This target is a hemerythrin-like domain from a Candidatus Falkowbacteria bacterium. Hemerythrin-like domains are typically bundles of helices that bind iron.

Target sequence: MPLLEWKDDYSVGVEEFDRQHKKMFGLINGLHDKMREKIMDKNDLEKLLAELSAYAEEHLKTEEKYFALYDYPQKEAHAKTHDTYREKIRDFMAAEQDHFASFEIMDFLEDWWLGHVITMDKAYEPFFKEKIKP

The binder was an antibody Fv, a heavy-chain and a light-chain variable domain, with each chain numbered straight through from its first residue.

Starting design: VH: EVQLVESGGGLVQPGGSLRLSCAASGFTDDFGPMHWVRQAPGKGLEWVAGIYPQSGYTYYADSVKGRFTISADTSKNTAYLQMNSLRAEDTAVYYCARKNYDGTRARLYWGQGTLVTVSS VL: DIQMTQSPSSLSASVGDRVTITCRASQDDYERYAWYQQKPGKAPKLLISWAFHLQSGVPSRFSGSGSGTDFTLTISSLQPEDFATYYCQQRDSSSWTFGQGTKVEIK

Predicted starting complex, target first:
């Protein structure tokens, strides 16, 4: 039973974005699994956070590229939520990390990614579903 | 200031209906769902329902499925709980709750509660 | 579904006492447990998340421990303001389940 279980309701109707969202959930779940280990290796945790952050940035850039390419009407409001994410991740990565700070980043990642997918990303489904064909 | 304010509680007969509101103000982030939690007089906490306001995605406790409907009006930053087919065991103080992030810290906010009494 | 069994249902203690409250979940939820404090007439207050992560502003005399399905809240030296009812909670990504509560009373 993973921390973030993918459900078909979360689909945004675009296969590439669905695949990327599933991968994001998997990276968050993997980070959570590492934090549950009885002997926590800070070096491994930092590597997983870096991997997650790099993939997240690539995903957000991909969405923003498609917003610009197709002139998505809500592109500015949507990108603002991406900037909020970037700011908070930068704050977490810059803070002196200890065991307790890691759990606060897990709260943020779980809430932001699930919430963002089922609200902001779901909102673009009607627009992109017909514009992005296999 | 971050605030949640419930309203709409009152006295109602069994089988009746009430609509509760949870108005949110001052939240800086809007990621997570709003939750309803109730507490019968002298009893413990019971989770009732949740909604993700932007999408309208909803979740219900088994004890209220089919009788209660949660909804949201994002333009008013308000969630609603429509309670139908009310029973005596629905008598409780109803709280709403939601998390807000301030910097790297998360804080869970609760409203003051609104009393629903179901009695003949 | 998940059930939470909390014990004791009540206890009496004096200021300075060490207090221990336990909670058992019907399923392992990968440390997604929380502890709440509630005073009469007030909304609940979150004390601990992720089984042992102390929330900002909560005194360090509160701690959580445990693994798997068994979790414990400890108050190392009870203070006058700690007389309240305590609840454990388990969550999945979108729903919550509370224990029955433990009332901590002044002796």
């Amino acid at each position: 039973m993973p921390l973030l279980e993918w459900k078909d309701d979360y689909s945004v109707g675009v296969e590439e974005f669905d695949r990327q969202h599933k991968k994001m959930f998997g990276l968050i779940n993997g980070l959570h699994d590492k934090m549950r280990e009885k002997i926590m290796d800070k070096n491994d945790l930092e590597k997983l956070l870096a991997e997650l952050s790099a993939y997240a940035e690539e995903h957000l850039k991909t969405e923003e590229k498609y917003f610009a390419l197709y002139d998505y009407p809500q592109k500015e409001a949507h990108a603002k939520t991406h900037d909020t994410y970037r700011e908070k991740i930068r704050d977490f990565m810059a803070a002196e990390q200890d065991h307790f700070a890691s759990f606060e980043i897990m709260d943020f990642l779980e809430d932001w990614w699930l919430g963002h997918v089922i609200t902001m990303d779901k909102a673009y489904e009607p627009f992109f579903k017909e514009k992005i064909k296999p | 200031e971050v605030q949640l304010v419930e309203s709409g509680g009152g006295l109602v007969q069994p089988g009746g209906s009430l609509r509760l509101s949870c108005a949110a103000s001052g939240f800086t982030d809007d990621f997570g769902p709003m939750h309803w939690v109730r507490q019968a007089p002298g009893k413990g906490l019971e989770w009732v329902a949740g909604i993700y306001p932007q999408s309208g995605y909803t979740y219900y406790a088994d004890s209220v499925k089919g009788r209660f409907t949660i909804s949201a009006d994002t333009s008013k930053n308000t969630a609603y709980l429509q309670m139908n087919s009310l029973r005596a065991e629905d008598t409780a103080v109803y709280y709403c709750a939601r998390k807000n992030y301030d910097g790297t810290r998360a804080r869970l906010y609760w409203g003051q509660g609104t009393l629903v009494t179901v009695s003949s | 579904d998940i059930q939470m069994t909390q014990s004791p249902s009540s206890l009496s203690a004096s200021v300075g006492d060490r207090v221990t409250i336990t909670c058992r979940a019907s399923q392992d939820d990968y440390e997604r447990y929380a502890w709440y404090q509630q005073k009469p007439g007030k909304a609940p207050k979150l004390l601990i998340s992720w089984a042992f992560h102390l929330q900002s502003g909560v005194p360090s005399r509160f701690s959580g421990s445990g693994s798997g399905t068994d979790f414990t809240l400890t108050i190392s030296s009870l203070q006058p303001e700690d007389f309240a009812t305590y609840y454990c909670q388990q969550r999945d990504s979108s729903s919550w389940t509370f224990g029955q509560g433990t009332k901590v009373e002044i002796k």

The site was mostly the outer face of target helices, joined by the loop at the target's start (M1, L3). It mixed aromatic residues (F92, F100, F103, F108, W112) with acids (D107, E110, D111) and two bases (R36, K88). In the starting design, heavy-chain K99 and Y101 met D107 and D111, heavy-chain F31 lay against F108 and W112, and light-chain W50 sat among L3, H32, F103, M106 and D107. Every structure and every change in binding described here was computed by a model, not measured at the bench.

## Mutant 1: light-chain F52D

The first mutant carried one substitution in CDR-L2, F52D, and was predicted to be harmless: about as good a binder as the starting design, which stayed the current lead. F52 had made no steady contact with the target, and D52 only brushed F103. With so little at stake before or after, even a change from aromatic to acidic probably had little to act on.

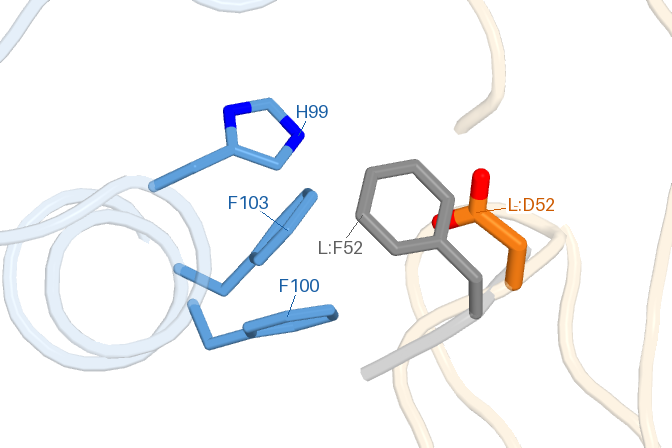
Light-chain F52D, with the old side chain in gray, the new one in orange and target residues H99, F100 and F103 in blue. The close-ups each come from a single predicted structure, whose polar contacts are dashed; the discussion ignores those that don't recur across predictions.

## Mutant 2: heavy-chain Y57E and light-chain Y30L

This mutant paired Y57E in CDR-H2 with Y30L in CDR-L1, and as a predicted binder it was level with the current lead, which was kept. Heavy-chain Y57 had hydrogen-bonded to D9 and lain against I118; E57 kept only a light touch on I118. Light-chain Y30 had covered M1 and R36, while L30 settled among M1, P2, L3 and H32. Leucine's greasy side chain may suit that nonpolar loop, but the pair cannot show whether one change offset the other.

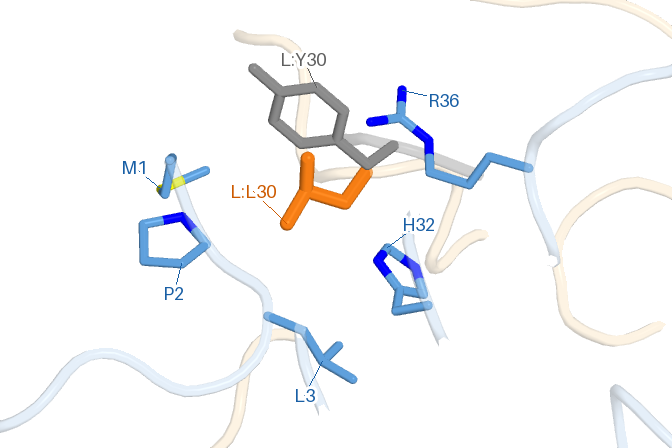
Light-chain Y30L, with target residues M1, P2, L3, H32 and R36.

## Mutant 3: heavy-chain F31L and light-chain W50E

Here F31L in CDR-H1 was combined with W50E in CDR-L2. The mutant was a poorer predicted binder, and the current lead stood. Heavy-chain L31 still reached F108 and W112 but lost D111. Light-chain W50 had touched five target residues and hydrogen-bonded to D107; E50 kept only F103. It also placed a negative charge near the negative D107, a likely source of repulsion, though the share due to F31L is unknown.

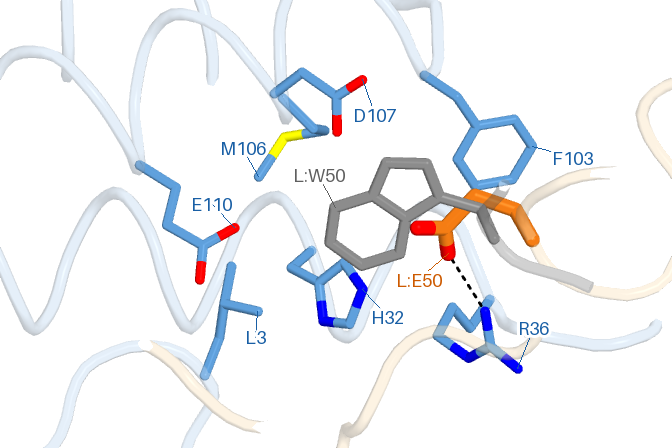
Light-chain W50E, with target residues L3, H32, R36, F103, M106, D107 and E110.

## Mutant 4: heavy-chain T104Y

A single substitution in CDR-H3, T104Y, gave a better predicted binder and became the current lead. T104 had rested on D91 and F92. Y104 kept both, extended to E104 and F108 of the target, and hydrogen-bonded to E96. The likely reason is size and aromaticity: a broad ring can cover more of a surface that includes F92 and F108 than a small threonine can.

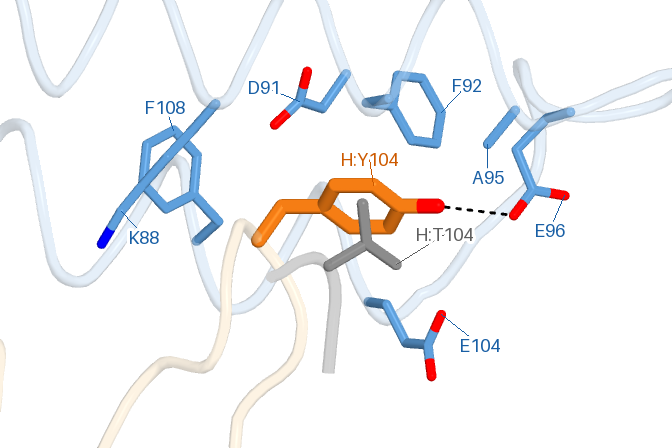
Heavy-chain T104Y, with target residues K88, D91, F92, A95, E96, E104 and F108.

## Mutant 5: light-chain Y30W

Y30W in CDR-L1 was tested alone on the new lead and was predicted to be harmless, so the lead did not change. Y30 had touched M1, P2, L3, H32 and R36, with a backbone hydrogen bond to H32. W30 kept only R36. Losing so many neighbors at no predicted cost suggests that those contacts counted for little, or that the large ring against R36 made up for them.

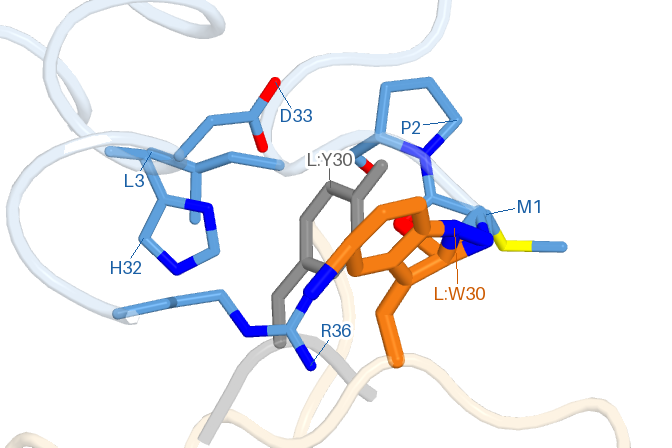
Light-chain Y30W, with target residues M1, P2, L3, H32, D33 and R36.

## Mutant 6: heavy-chain F31Y and light-chain E31D

Two residues numbered 31 changed together, F31Y in CDR-H1 and E31D in CDR-L1. The pair was predicted to be helpful, and this mutant became the current lead. Heavy-chain Y31 kept D111 and W112, gave up F108, and gained G115 and a hydrogen bond to K88. Light-chain D31 lost the salt bridge that E31 had made with R36. Tyrosine's added hydroxyl, polar enough to engage K88, is a plausible reason for the gain, but the pair does not isolate it.

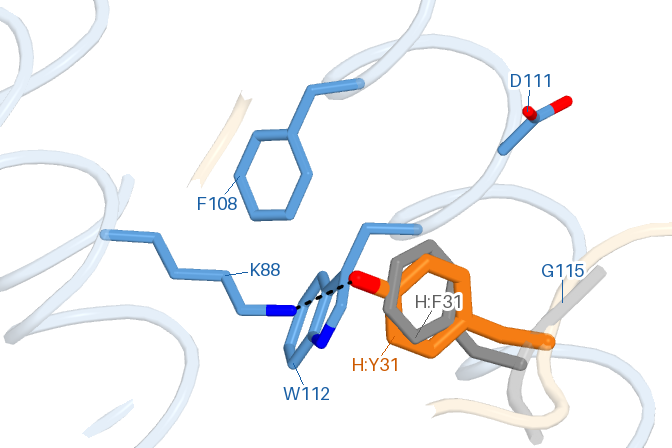
Heavy-chain F31Y, with target residues K88, F108, D111, W112 and G115.

## Mutant 7: heavy-chain Y31F and light-chain R91A

This mutant returned heavy-chain residue 31 to phenylalanine and added R91A in CDR-L3. It was a poorer predicted binder, and the current lead was kept. F31 regained F108 but lost the hydrogen bond to K88. Light-chain R91 had formed salt bridges with D107 and E110, and A91 made no steady contact. Removing a positive charge that faced two acids probably hurt, although light-chain R32 picked up E110 and the Y31F share remains open.

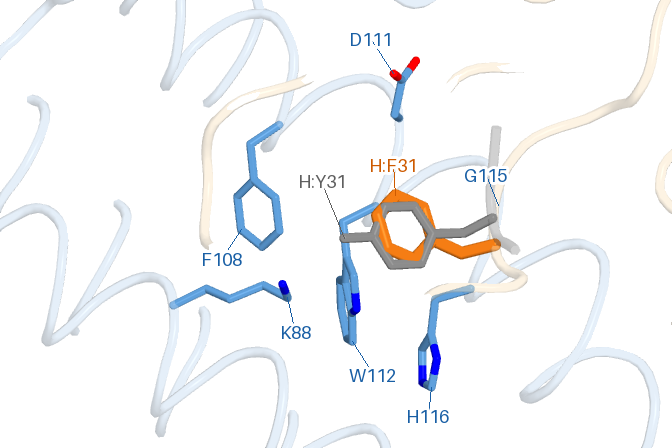
Heavy-chain Y31F, with target residues K88, F108, D111, W112, G115 and H116.

## Mutant 8: heavy-chain Y104T and light-chain Y30W

Y104T in CDR-H3 was joined with Y30W in CDR-L1, and together they were predicted to be harmful; the current lead stayed. Heavy-chain T104 kept D91 and F92 but lost target residues E104 and F108. Light-chain W30 again held only R36, giving up M1 and H32. The smaller residue at heavy-chain 104 may be to blame, since it covered less surface, but this mutant alone could not separate the two.

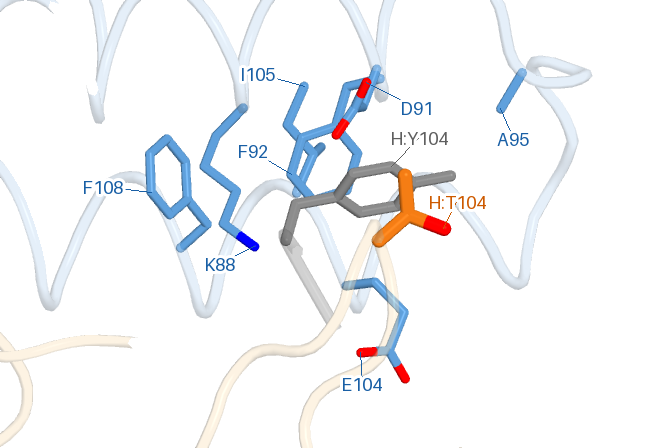
Heavy-chain Y104T, with target residues K88, D91, F92, A95, E104, I105 and F108.

## Mutant 9: heavy-chain Y31K and heavy-chain Y59N

Y31K in CDR-H1 came with Y59N in CDR-H2, and the result was a far poorer predicted binder; the current lead was unchanged. K31 left K88, D111, W112 and G115 and rested on T81 instead. Y59 had only grazed Y10, and N59 made no steady contact. Lysine has no aromatic ring to set against W112, and its positive charge suits a place beside K88 badly, which may explain much of the large drop.

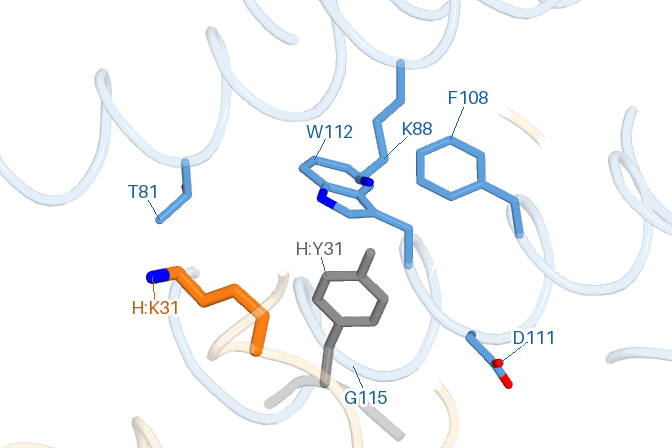
Heavy-chain Y31K, with target residues T81, K88, F108, D111, W112 and G115.

## Mutant 10: heavy-chain Y31W and heavy-chain Y59H

The same two positions changed again, now as Y31W and Y59H, and the mutant was a poorer predicted binder than the current lead, which was retained. W31 lay against F108, D111 and W112 but lost G115 and the hydrogen bond to K88. H59 lost the faint touch on Y10. Nearby, heavy-chain Y52, Q54 and S55 each lost a contact. Tryptophan's extra bulk may have disturbed the fit, though Y59H cannot be ruled out.

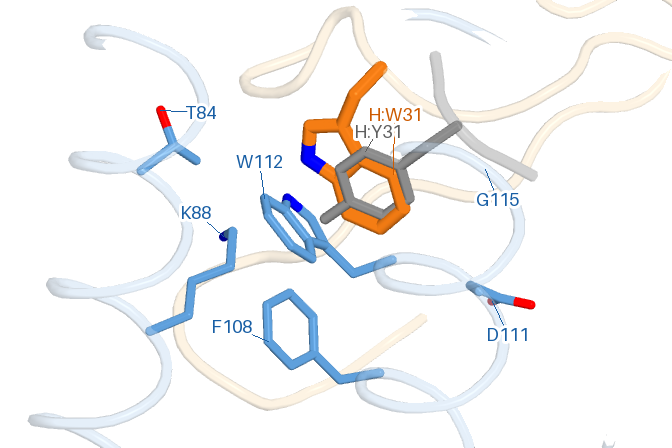
Heavy-chain Y31W, with target residues T84, K88, F108, D111, W112 and G115.

## Mutant 11: light-chain S93Y

S93Y, a lone substitution in CDR-L3, was predicted to be harmful, and the current lead held. S93 had lightly touched E110 and L114. Y93 did more by itself, hydrogen-bonding to Y10 and lying against L114 and I118. Yet heavy-chain Y52 lost L114, S55 lost I118 and Y57 lost its hydrogen bond to the backbone of D9. The larger side chain probably crowded its neighbors.

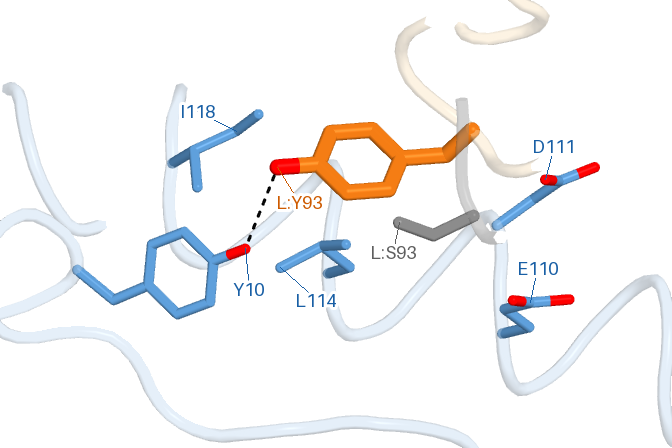
Light-chain S93Y, with target residues Y10, E110, D111, L114 and I118.

## Mutant 12: heavy-chain Y31H and heavy-chain Y52M

Y31H in CDR-H1 and Y52M in CDR-H2 together made a poorer predicted binder, so the current lead remained. H31 only skimmed K88 and W112, where Y31 had made firm contact. M52 touched G115 and I118 lightly and lost L114. Both substitutions gave up a large tyrosine ring, which plausibly left this face thinly covered; the two effects cannot be told apart.

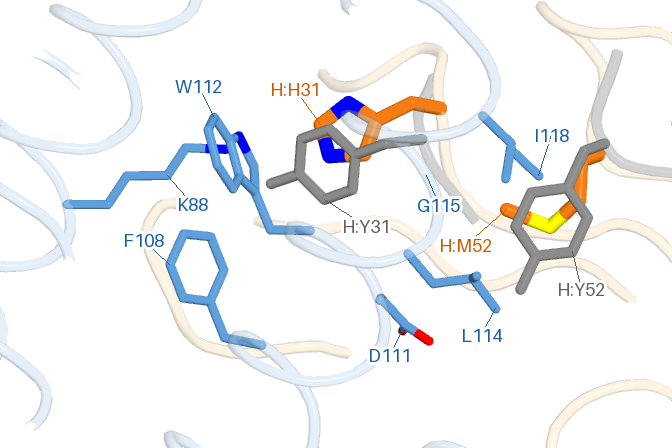
Heavy-chain Y31H and Y52M, with target residues K88, F108, D111, W112, L114, G115 and I118.

## Mutant 13: heavy-chain Y104T

Y104T was now made by itself, and it too was a poorer predicted binder; the current lead kept its tyrosine. T104 again held D91 and F92 while losing target residues E104 and F108. New hydrogen bonds appeared elsewhere, including one from light-chain H53 to the target's E104, but they did not make up the loss. This fits the reading that a large ring is worth more here than a small polar side chain.

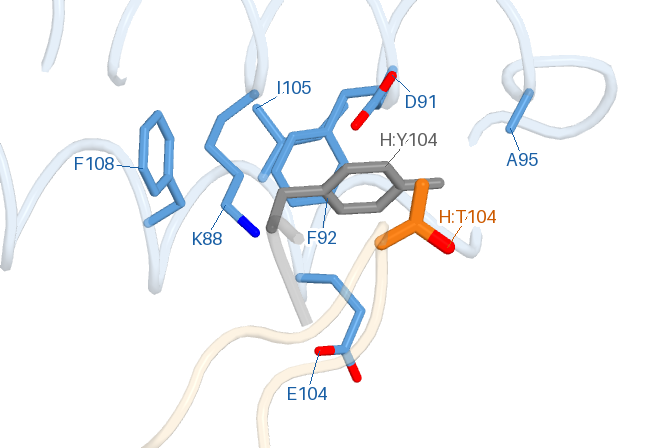
Heavy-chain Y104T made alone, with target residues K88, D91, F92, A95, E104, I105 and F108.

## Mutant 14: heavy-chain S55T and light-chain S93V

S55T in CDR-H2 and S93V in CDR-L3 were predicted to be harmful as a pair, and the current lead stood. Heavy-chain T55 kept T119 but lost I118. Light-chain V93 pressed more firmly on E110 and L114 than S93 had, while heavy-chain Y52 and Y57 lost contacts. Both new side chains were slightly bulkier, which may have upset a close fit, but the contacts do not settle which one mattered.

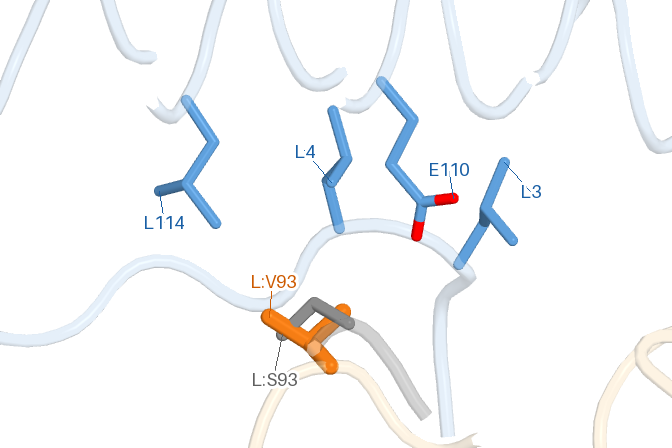
Light-chain S93V, with target residues L3, L4, E110 and L114.

## Mutant 15: heavy-chain Q54G and light-chain Y30W

Q54G in CDR-H2 was combined with Y30W in CDR-L1. This was a better predicted binder and became the current lead. The edited positions themselves lost contacts: G54 only brushed T119, and W30 kept just R36. The gains lay elsewhere, as heavy-chain D29 and Y31 moved against K88. An acid beside that lysine is a sensible charge match, but how the two substitutions led to it is not clear from the contacts.

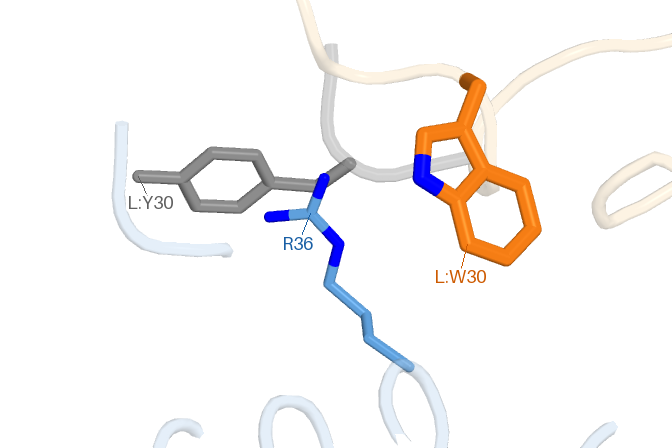
Light-chain Y30W beside target residue R36, with the old binder laid onto the new pose.

## Mutant 16: heavy-chain Y104E

Y104E, a single substitution in CDR-H3, was a poorer predicted binder, and the current lead was kept. E104 of the heavy chain stayed on F92 and reached A95 but lost D91. Heavy-chain D29 and Y31 also lost their contacts with K88. A charged side chain is a weaker partner for F92 than an aromatic ring, which probably contributed.

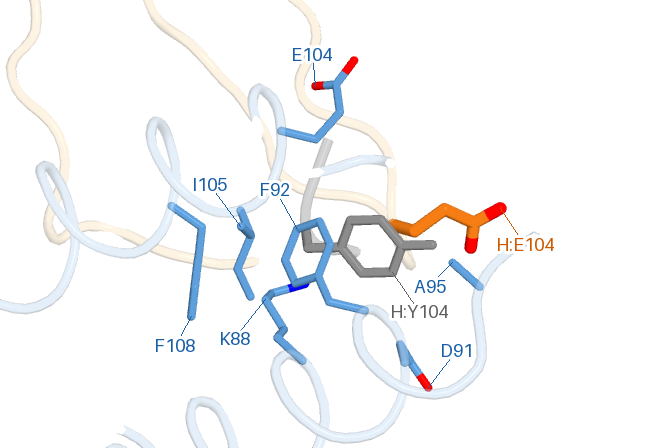
Heavy-chain Y104E, with target residues K88, D91, F92, A95, E104, I105 and F108.

## The final design

The best design overall was mutant 15, predicted to be a far better binder than the start. It carried heavy-chain F31Y, Q54G and T104Y with light-chain Y30W and E31D.

Final design: VH: EVQLVESGGGLVQPGGSLRLSCAASGFTDDYGPMHWVRQAPGKGLEWVAGIYPGSGYTYYADSVKGRFTISADTSKNTAYLQMNSLRAEDTAVYYCARKNYDGYRARLYWGQGTLVTVSS VL: DIQMTQSPSSLSASVGDRVTITCRASQDDWDRYAWYQQKPGKAPKLLISWAFHLQSGVPSRFSGSGSGTDFTLTISSLQPEDFATYYCQQRDSSSWTFGQGTKVEIK

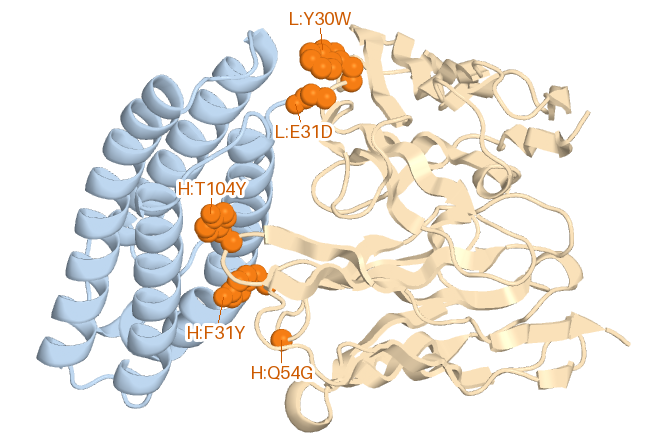
The whole final complex, with the target in pale blue, the binder in pale orange and the side chains that differ from the start as orange spheres.

## What this target wants from a binder

The clearest lesson was at heavy-chain 104, where the predictions favor a tyrosine over D91 and F92: gaining it alone helped, and replacing it alone with threonine or glutamate hurt. At heavy-chain 31, they favor tyrosine near K88, D111 and W112. Phenylalanine, tryptophan, histidine and lysine all did worse there, lysine most of all, but always alongside a second substitution.

Around G115 and I118, heavy-chain Y52 and S55 looked worth keeping, though neither was tested alone. Heavy-chain K99 and Y101 were never varied; their modelled contacts with D107 and D111 suggest a positive charge and a hydrogen-bonding ring suit those acids.

On the light chain, the predictions favor a small residue at 93, since tyrosine alone hurt. They also lean toward an aromatic at 50 and a positive charge at 91 facing E110, both with the doubt of paired changes. Light-chain 30 was forgiving, and F52D cost nothing at 52.

What to avoid, on these predictions, is negative charge near D107, positive charge near K88, and added bulk where the two chains already fit closely against the target.